# How a three-helix minibinder meets an isochorismatase hydrolase family protein

## The target and its site

The target is a bacterial protein of the isochorismatase hydrolase family.

Target sequence: MICRTVPKDVTGAGAVRSLRERETGGESDVSTALIIGDIQQGITGSYPFAHRVVAPLAELLPRARVAGVRVVFVRFALRGNGADLPPDNEMFRMFHAAGDTFHEGSPGTEPTLPVAVEDIVVTKRRASAFAGTDLDLVLRANGVTSLVVAGVATSAMVAATCYDAADRDYRVTVLRDGCGDGDPAVHDFFMDTVFPARGFEVTTCADWPGEPAP

The site is largely greasy. Its central helix offers Met91, Phe92, Met94, Phe95, Ala97 and Ala98, with the charged Glu90 and Arg93 among them. To one side lie Tyr47 and Phe49, and the loop from Gly99 to Phe102. At the far end, Val186, Phe189 and Phe190 sit near the acidic Asp183.

The binder is a 65-residue minibinder that meets this surface with helices 1 and 3.

Starting design: GFEEIKEELRELIEKLKAKFPPDSKSGKKAQRMLEKLEKIDDSNDLVLLVYEYFLFKAAVRYRND

A model of the two together, with the target as the first chain:
């Protein structure tokens, strides 16, 4: 039986604990999803900033699942025939035209971390995990109200997803060591300044799902 | 195609490099990307450098040398 800390309303994360009946009611851990974005073979195999988040996330996944957290893998892929790309989208057009690393069906689009049967996999075609996807649909269908966001890059997929999530009234938590960016100073700026200023909680894979403060 | 994207990326990196003193952190990084680009002969490596370029372009908004 998984026990949860009874909240003092300090975090969206829960912890395993034996608690009084009243203190376990309305627990946010059962309404939480962990979004792991762009942790896929074409990115983690090529970039040290992406590779190094794999181990902390791999250690977190079993704990998140035991805690009742819905795990969602969001992978980036473009259709091989270019159907999802207007000509004037410079960045994604160049990704598509330079090679097939991010073409749907290519090894580069496959998740790096093991996907369990209960996990959800969403394919995105842009930076935000919500843009043009059914992510919001599946989150609402599962009663999710709190998101924990991890993945790469901090200033791109992570930030875009967090802003989008906040505008959809999700509570947002970001895992500092589960995210990375090509420039460590940019990563630190987002984690130390941008995300807290927007009301997002910043914590670590080791501390989450943590026990709420008393 | 590959050769067209390679030339297009070269022009983008050169334009971005021109915004920085050559001995600055950003100027040196842009120069290293150009040197890496000239050695690329694999499309997978080119895709990765395109991604690296756009991360760098975004990062300079938050860090000026």
């Amino acid at each position: 039986m998984i026990c949860r800390t009874v909240p003092k309303d300090v975090t969206g994360a829960g912890a395993v604990r034996s608690l009084r009946e009243r203190e376990t009611g309305g627990e946010s851990d059962v309404s939480t999803a962990l979004i792991i974005g762009d942790i896929q073979q074409g990115i983690t195999g090529s970039y040290p900033f992406a590779h190094r988040v794999v181990a902390p996330l791999a250690e977190l996944l079993p704990r998140a699942r035991v805690a009742g957290v819905r795990v969602v893998f969001v992978r980036f892929a473009l259709r091989g025939n270019g159907a999802d790309l207007p000509p004037d989208n410079e960045m994604f057009r160049m990704f598509h035209a330079a090679g097939d690393t991010f073409h749907e069906g290519s090894p580069g689009t496959e998740p790096t971390l093991p996907v369990a049967v209960e996990d959800i996999v969403v394919t995105k075609r842009r930076a935000s995990a919500f843009a043009g996807t059914d992510l919001d649909l599946v989150l609402r269908a599962n009663g999710v109200t709190s998101l924990v966001v991890a993945g790469v890059a901090t200033s791109a997929m992570v930030a875009a997803t967090c802003y989008d999530a906040a505008d959809r009234d999700y509570r947002v938590t970001v895992l500092r060591d589960g995210c990375g960016d090509g420039d460590p100073a940019v990563h630190d700026f987002f984690m130390d300044t941008v995300f807290p200023a927007r009301g997002f909680e910043v914590t670590t894979c080791a501390d989450w799902p943590g026990e709420p403060a008393p | 195609g590959f050769e067209e994207i390679k030339e297009e990326l070269r022009e983008l990196i050169e334009k971005l490099k021109a915004k920085f003193p050559p001995d600055s952190k950003s100027g040196k990084k842009a120069q290293r990307m150009l040197e890496k680009l000239e050695k690329i002969d694999d499309s997978n490596d080119l895709v990765l450098l395109v991604y690296e370029y756009f991360l760098f372009k975004a990062a300079v908004r938050y860090r000026n040398d």

No binding was measured for anything below: the structures and the effects of mutations are all computed. Each mutant is compared with the parent sequence, meaning the best design up to that point.

## Phe54 and Ile5 against the central helix

The first mutant combined glutamate 52 to threonine, phenylalanine 54 to lysine and arginine 63 to leucine. It was predicted to bind far more weakly, and the parent sequence was kept. In the parent, the binder's Phe54 packed against the target's Glu90, Met91 and Met94, Arg63 formed a salt bridge with Asp183, and Glu52 made only slight contact with Tyr47. The model found no reliable bound arrangement for the mutant. A charged lysine probably suits the methionines poorly, but the loss of Arg63's charge could matter as much.

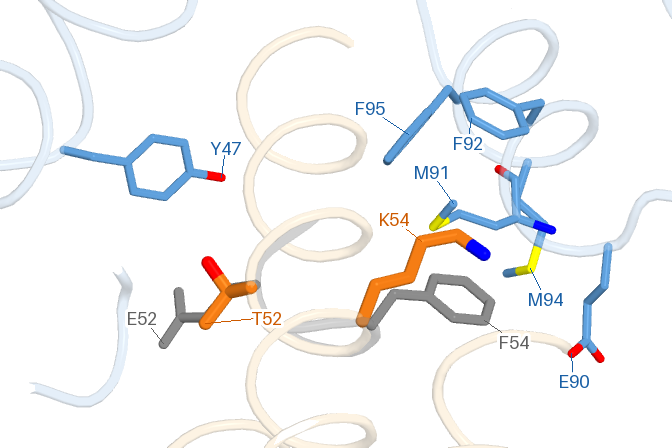
Phenylalanine 54 to lysine and glutamate 52 to threonine, laid onto the earlier design's pose, with the old side chains in gray, the new ones in orange and target residues including Tyr47, Met91 and Met94 in blue. In every panel, a dashed line is a polar contact in that particular model; the text goes by what most predictions agree on, which may be fewer bonds.

Next came isoleucine 5 to threonine, leucine 12 to asparagine and serine 43 to proline. Together they were predicted to be harmless, with no real gain, so none was carried forward. Thr5 still touched Met94 and Ala98 but lost Ala97. Asn12 exchanged packing on Glu90 and Met94 for a hydrogen bond to Glu90, while residue 43 stayed at the margin near Ala98 and Gly99. The binder's Asn44 gained hydrogen bonds to Asp100 and to the backbone of Asp100 and Thr101. These new polar contacts may have offset the lost packing.

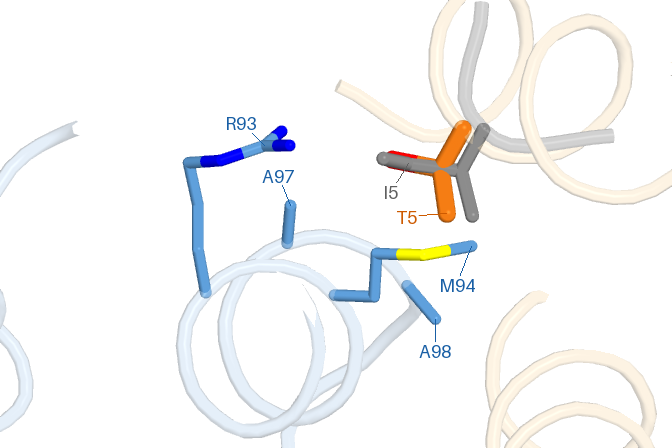
Isoleucine 5 to threonine, near the target's Met94, Ala97 and Ala98.

Isoleucine 5 to alanine was then paired with tyrosine 62 to methionine. This mutant was less likely to bind, by the model, and was dropped. Ile5 had packed on Met94, Ala97 and Ala98, and Tyr62 on Val186, Phe189 and Phe190 at the other end of the site. No dependable pose emerged to show what replaced those contacts. Losing tyrosine's aromatic ring beside two phenylalanines is a plausible cause, though the alanine may share the blame.

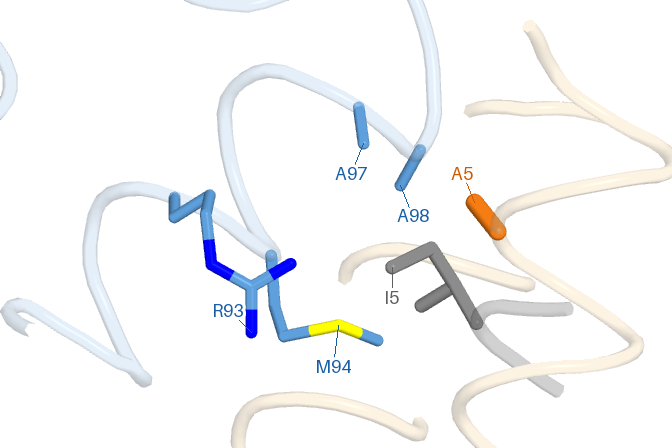
Isoleucine 5 to alanine, with the target's Met94, Ala97 and Ala98 nearby.

Another mutant carried isoleucine 5 to phenylalanine and valine 50 to leucine. The pair was predicted to impair binding severely, and the parent sequence stood. Val50 had packed on Met94 and Phe95, close to the surface that Ile5 covered. Both new side chains are larger, so crowding is possible, but the model gave no trustworthy pose in which to see it.

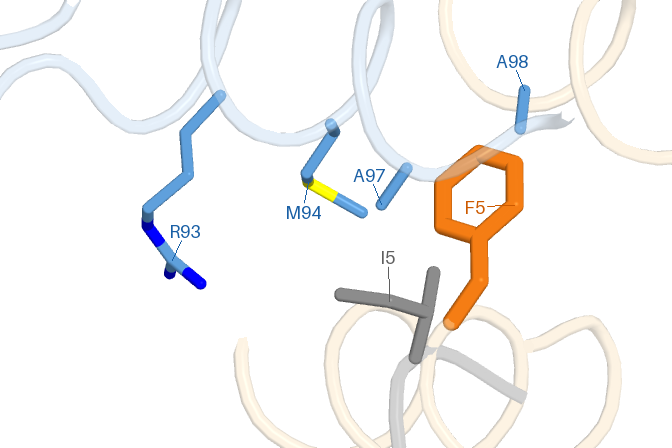
Isoleucine 5 to phenylalanine, beside the target's Met94, Ala97 and Ala98.

Phenylalanine 54 to tryptophan was tested alone. It was predicted to be harmless, leaving binding about level, and was not adopted. Trp54 packed on Met91 but no longer on Glu90 or Met94, while the binder's Ala59 gained a contact with Val186. Tryptophan is also large and aromatic, which may be why the swap was tolerated.

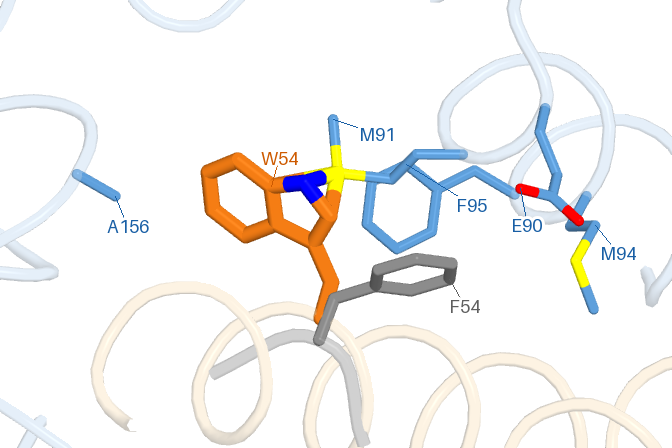
Phenylalanine 54 to tryptophan, among the target's Glu90, Met91, Met94, Phe95 and Ala156.

The following mutant joined glutamate 8 to tyrosine, leucine 12 to valine and phenylalanine 54 to proline. By the model it was far less likely to bind, and all three mutations were discarded. Glu8 had formed a salt bridge with Arg93 and packed on Met94, despite lying close to the like-charged Glu90; Leu12 and Phe54 had both packed on Glu90 and Met94. The mutant's pose was too uncertain to read. Proline fits poorly within a helix, so position 54 is a reasonable suspect, but not a proven one.

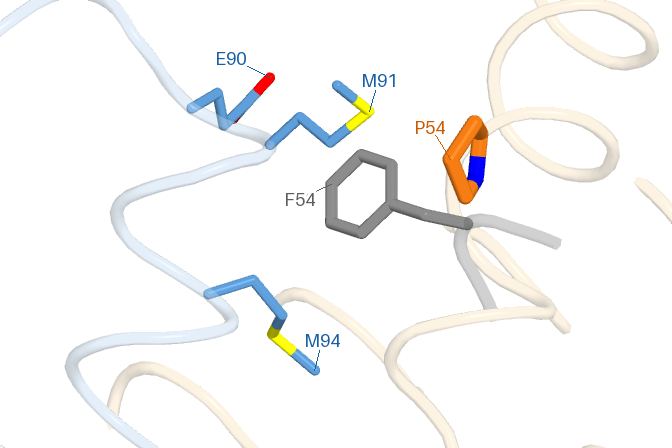
Phenylalanine 54 to proline, near the target's Glu90, Met91 and Met94.

## Residues 8 and 48 on either side of the site

Glutamate 8 to aspartate came together with leucine 48 to glutamate. The mutant was predicted to bind more weakly, so the parent sequence remained. Asp8 lost the salt bridge with Arg93 and kept only a slight touch on Met94. Glu48 held its backbone hydrogen bond to Tyr47 and still packed there, but lost Ser46. Nearby, Leu12 let go of Glu90 and Leu55 of Phe49. Aspartate's shorter side chain may explain the lost salt bridge; which mutation did more harm is unclear.

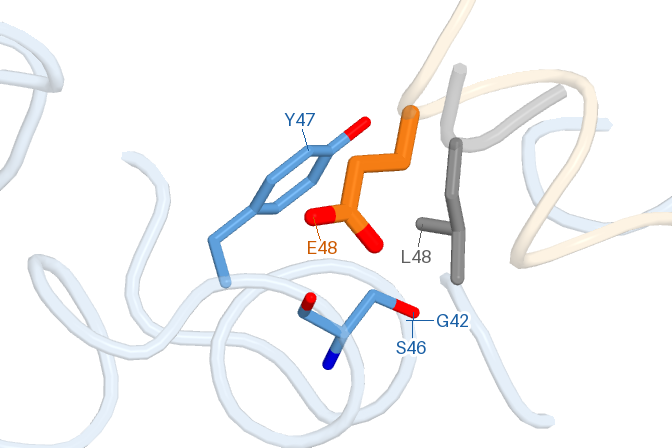
Leucine 48 to glutamate, next to the target's Gly42, Ser46 and Tyr47.

Isoleucine 5 to threonine returned, now with leucine 12 to tyrosine and alanine 58 to glutamate. This mutant was predicted to bind more tightly, and all three mutations entered the parent sequence. Thr5 kept only Ala98, and Glu58 merely grazed Ser155. Tyr12, however, still packed on Glu90 and Met94 and added a hydrogen bond to Glu90. Tyrosine's mix of ring and polar group may have helped, although the three mutations were not separated.

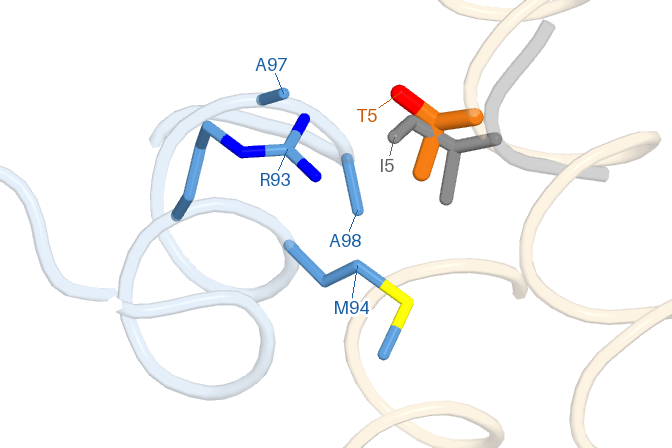
Isoleucine 5 to threonine, with the target's Arg93, Met94, Ala97 and Ala98.

Glutamate 8 to leucine was next, alongside serine 43 to proline. The two were predicted to improve binding, and both were carried forward. Leu8 gave up the salt bridge with Arg93 and packed on Glu90 and Met94 instead. Pro43 touched Ala98 and Gly99 as lightly as serine had, while Phe54 gained Phe92. A nonpolar side chain plausibly suits Met94 better than a charged one, but proline's share is unknown.

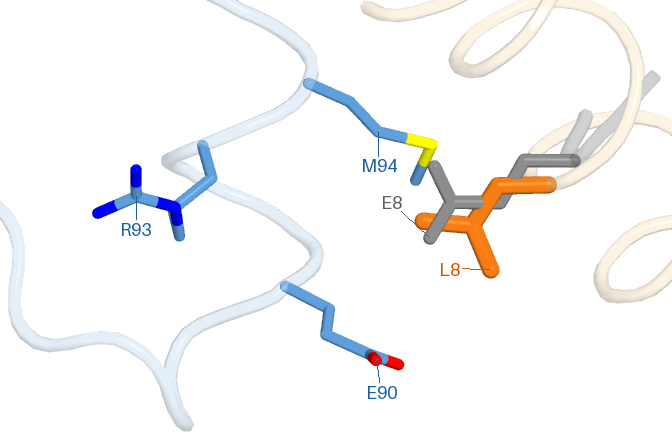
Glutamate 8 to leucine, facing the target's Glu90, Arg93 and Met94.

Leucine 8 to methionine and leucine 48 to arginine followed as a pair. Binding was predicted to stay about the same, and neither mutation was kept. Met8 packed on the same Glu90 and Met94. Arg48 also matched its predecessor, packing on Ser46 and Tyr47 and keeping the backbone hydrogen bond to Tyr47. Leucine and methionine are both nonpolar and similar in size, which fits the flat result at position 8.

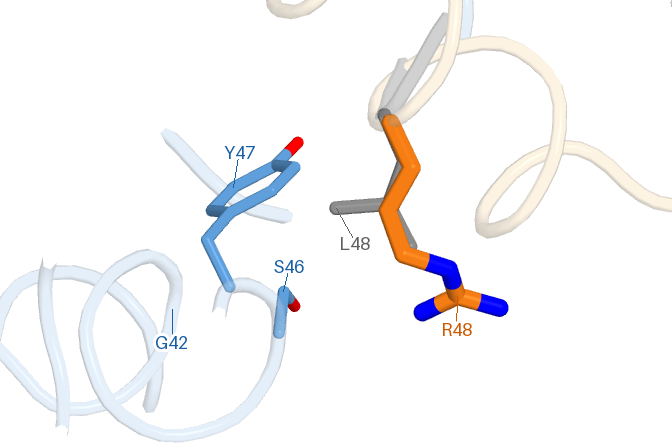
Leucine 48 to arginine, by the target's Gly42, Ser46 and Tyr47.

## Residue 47 and the loop at Phe102

Valine 47 to alanine was a single mutation. It was predicted to be helpful, and Ala47 joined the parent sequence. Val47 had packed on Ala98, Gly99, Thr101 and Phe102, whereas Ala47 kept only Phe102. In exchange, the binder's Tyr51 gained Phe102, and Glu52 both packed on Tyr47 and hydrogen-bonded to it. The smaller side chain may have let its neighbors settle closer to the target.

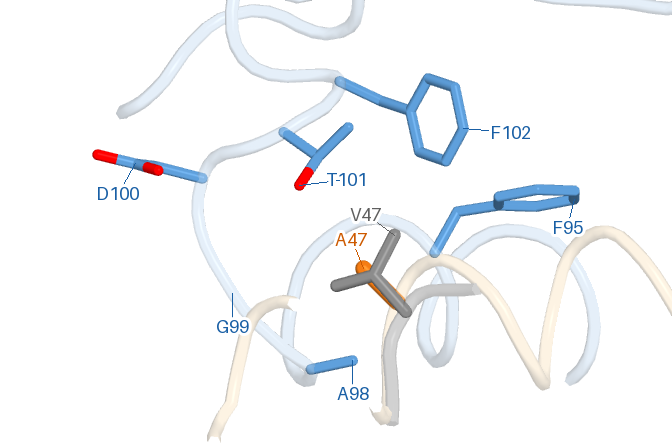
Valine 47 to alanine, around the target's Ala98, Gly99, Thr101 and Phe102.

## Residue 12, the outer faces and the end of helix 3

Tyrosine 12 to asparagine, also alone, left predicted binding essentially level and was not adopted. Asn12 lost the packing on Met94 but kept the hydrogen bond to Glu90, and Thr5 picked up Ala97. Keeping a polar group near Glu90 may have been enough to hold the balance.

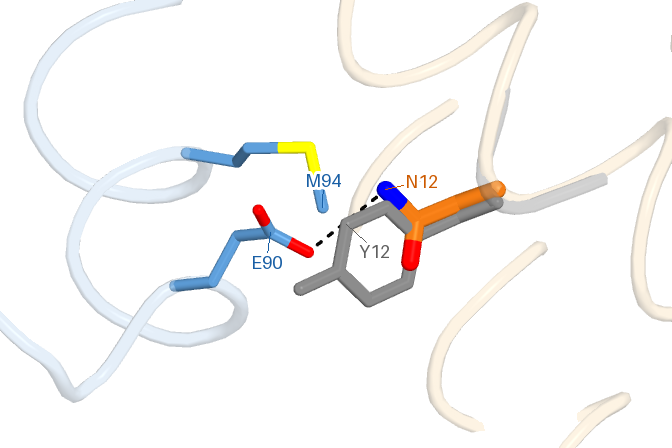
Tyrosine 12 to asparagine, beside the target's Glu90 and Met94.

Glutamate 38 to alanine, on helix 2, was predicted to be neutral, and the parent sequence was unchanged. Neither side chain had a steady contact with the target, which fits the result. Arg63 lost its packing on Asp183, with no clear link to the mutation.

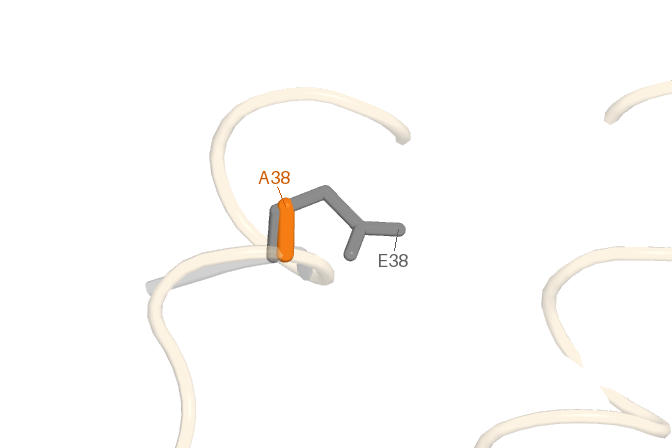
Glutamate 38 to alanine, where no target residue lies close enough to be drawn.

Tyrosine 12 to phenylalanine, glutamate 52 to aspartate and phenylalanine 54 to leucine were combined. The mutant was less likely to bind, by the model, and was rejected. Phe12 packed on Glu90, Met91 and Met94 but lost the hydrogen bond to Glu90. Asp52 still packed on Tyr47 without its hydrogen bond, and Leu54 kept Met91 and Phe95 but not Phe92. Two lost polar contacts and a lost aromatic ring all point the same way, and cannot be ranked.

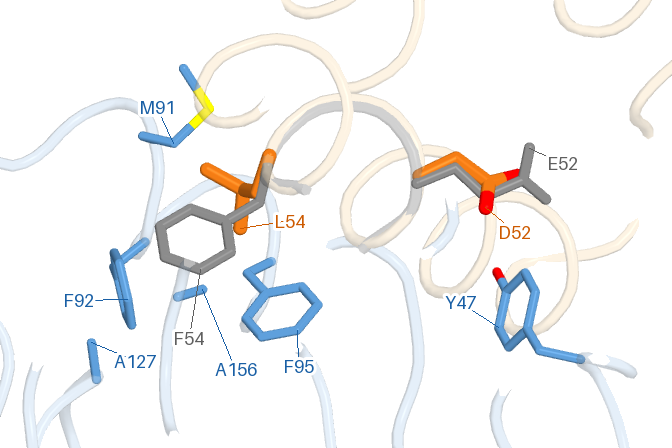
Phenylalanine 54 to leucine and glutamate 52 to aspartate, near the target's Tyr47, Met91, Phe92 and Phe95.

Threonine 5 to isoleucine was paired with tyrosine 62 to isoleucine. Predicted binding fell sharply, and both were turned down. Ile5 actually gained Ala97 while keeping Met94 and Ala98. Ile62 held Phe189 and Phe190 but lost Val186, and Leu8 no longer packed on Glu90. The missing aromatic ring at 62 may have contributed, yet these modest contact changes do not fully explain so large a drop.

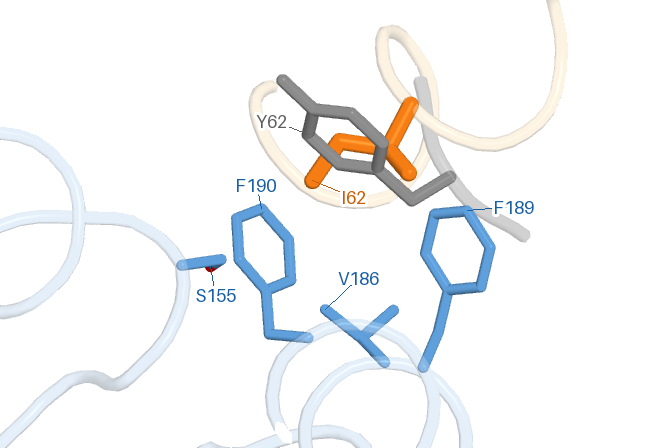
Tyrosine 62 to isoleucine, against the target's Val186, Phe189 and Phe190.

Lysine 15 to arginine was predicted to make no real difference, and lysine stayed. Neither side chain held a steady contact with the target, and both carry a positive charge.

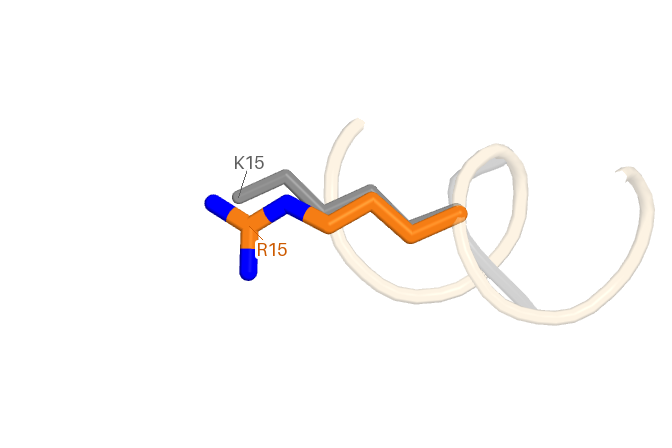
Lysine 15 to arginine, with no target residue close enough to be drawn.

Phenylalanine 54 to valine was joined by alanine 59 to arginine. The mutant was predicted to bind more weakly and was not kept. Val54 lost Phe92 but held Met91 and Phe95. Arg59 reached Gly182 and Asp183 as well as Val186, and the binder's Lys25 gained a salt bridge with Asp183. Against that, Glu52 lost its hydrogen bond to Tyr47 and Tyr62 its packing on Phe189. Valine's smaller, non-aromatic side chain may have cost more than the new charged contacts returned.

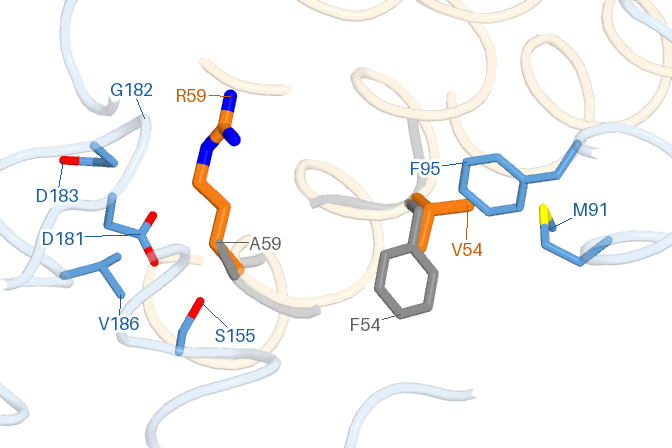
Phenylalanine 54 to valine and alanine 59 to arginine, near the target's Met91, Phe95, Asp183 and Val186.

The best design was therefore the parent sequence with Thr5, Leu8, Tyr12, Pro43, Ala47 and Glu58. It was predicted to bind far more tightly than the starting design.

Final design: GFEETKELLREYIEKLKAKFPPDSKSGKKAQRMLEKLEKIDDPNDLALLVYEYFLFKEAVRYRND

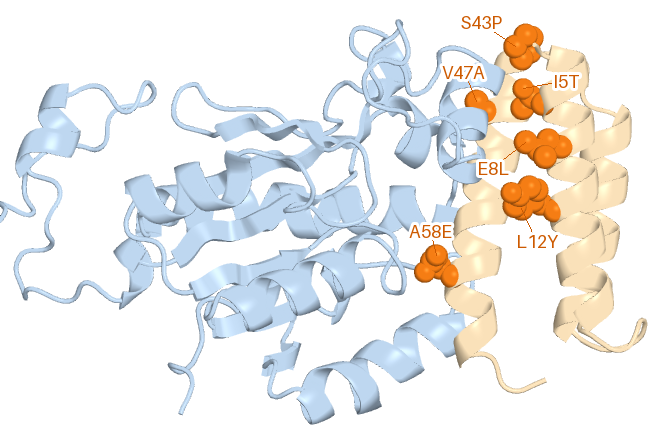
The whole final complex, with the target in pale blue, the binder in pale orange and the side chains that differ from the start as orange spheres.

## What this target wants from a binder

The predictions favor a greasy, partly aromatic face over the central helix. Position 54 sits at its heart and seems to want a large aromatic side chain: tryptophan was tolerated alone, while lysine, proline, leucine and valine all appeared in weaker mutants, though always with other mutations. Position 8 favors a medium-sized nonpolar residue, leucine or methionine, over Met94.

At position 12, a side chain that can hydrogen-bond to Glu90 looks useful, and tyrosine and asparagine came out level. Position 47 favors small alanine, the clearest single gain. Threonine is well accepted at position 5, where alanine, phenylalanine and a return to isoleucine all coincided with losses.

At the far end, tyrosine 62 looks worth keeping against Val186, Phe189 and Phe190, and Arg63 worth keeping for Asp183, though neither was tested alone. Asn44's hydrogen bonds to Asp100 and Thr101 and Glu52's to Tyr47 add polar anchors at the edges. The predictions advise against charge or proline at position 54, and against trading Tyr62's ring for a flexible or branched chain. Positions 15 and 38, away from the target, appear free to vary.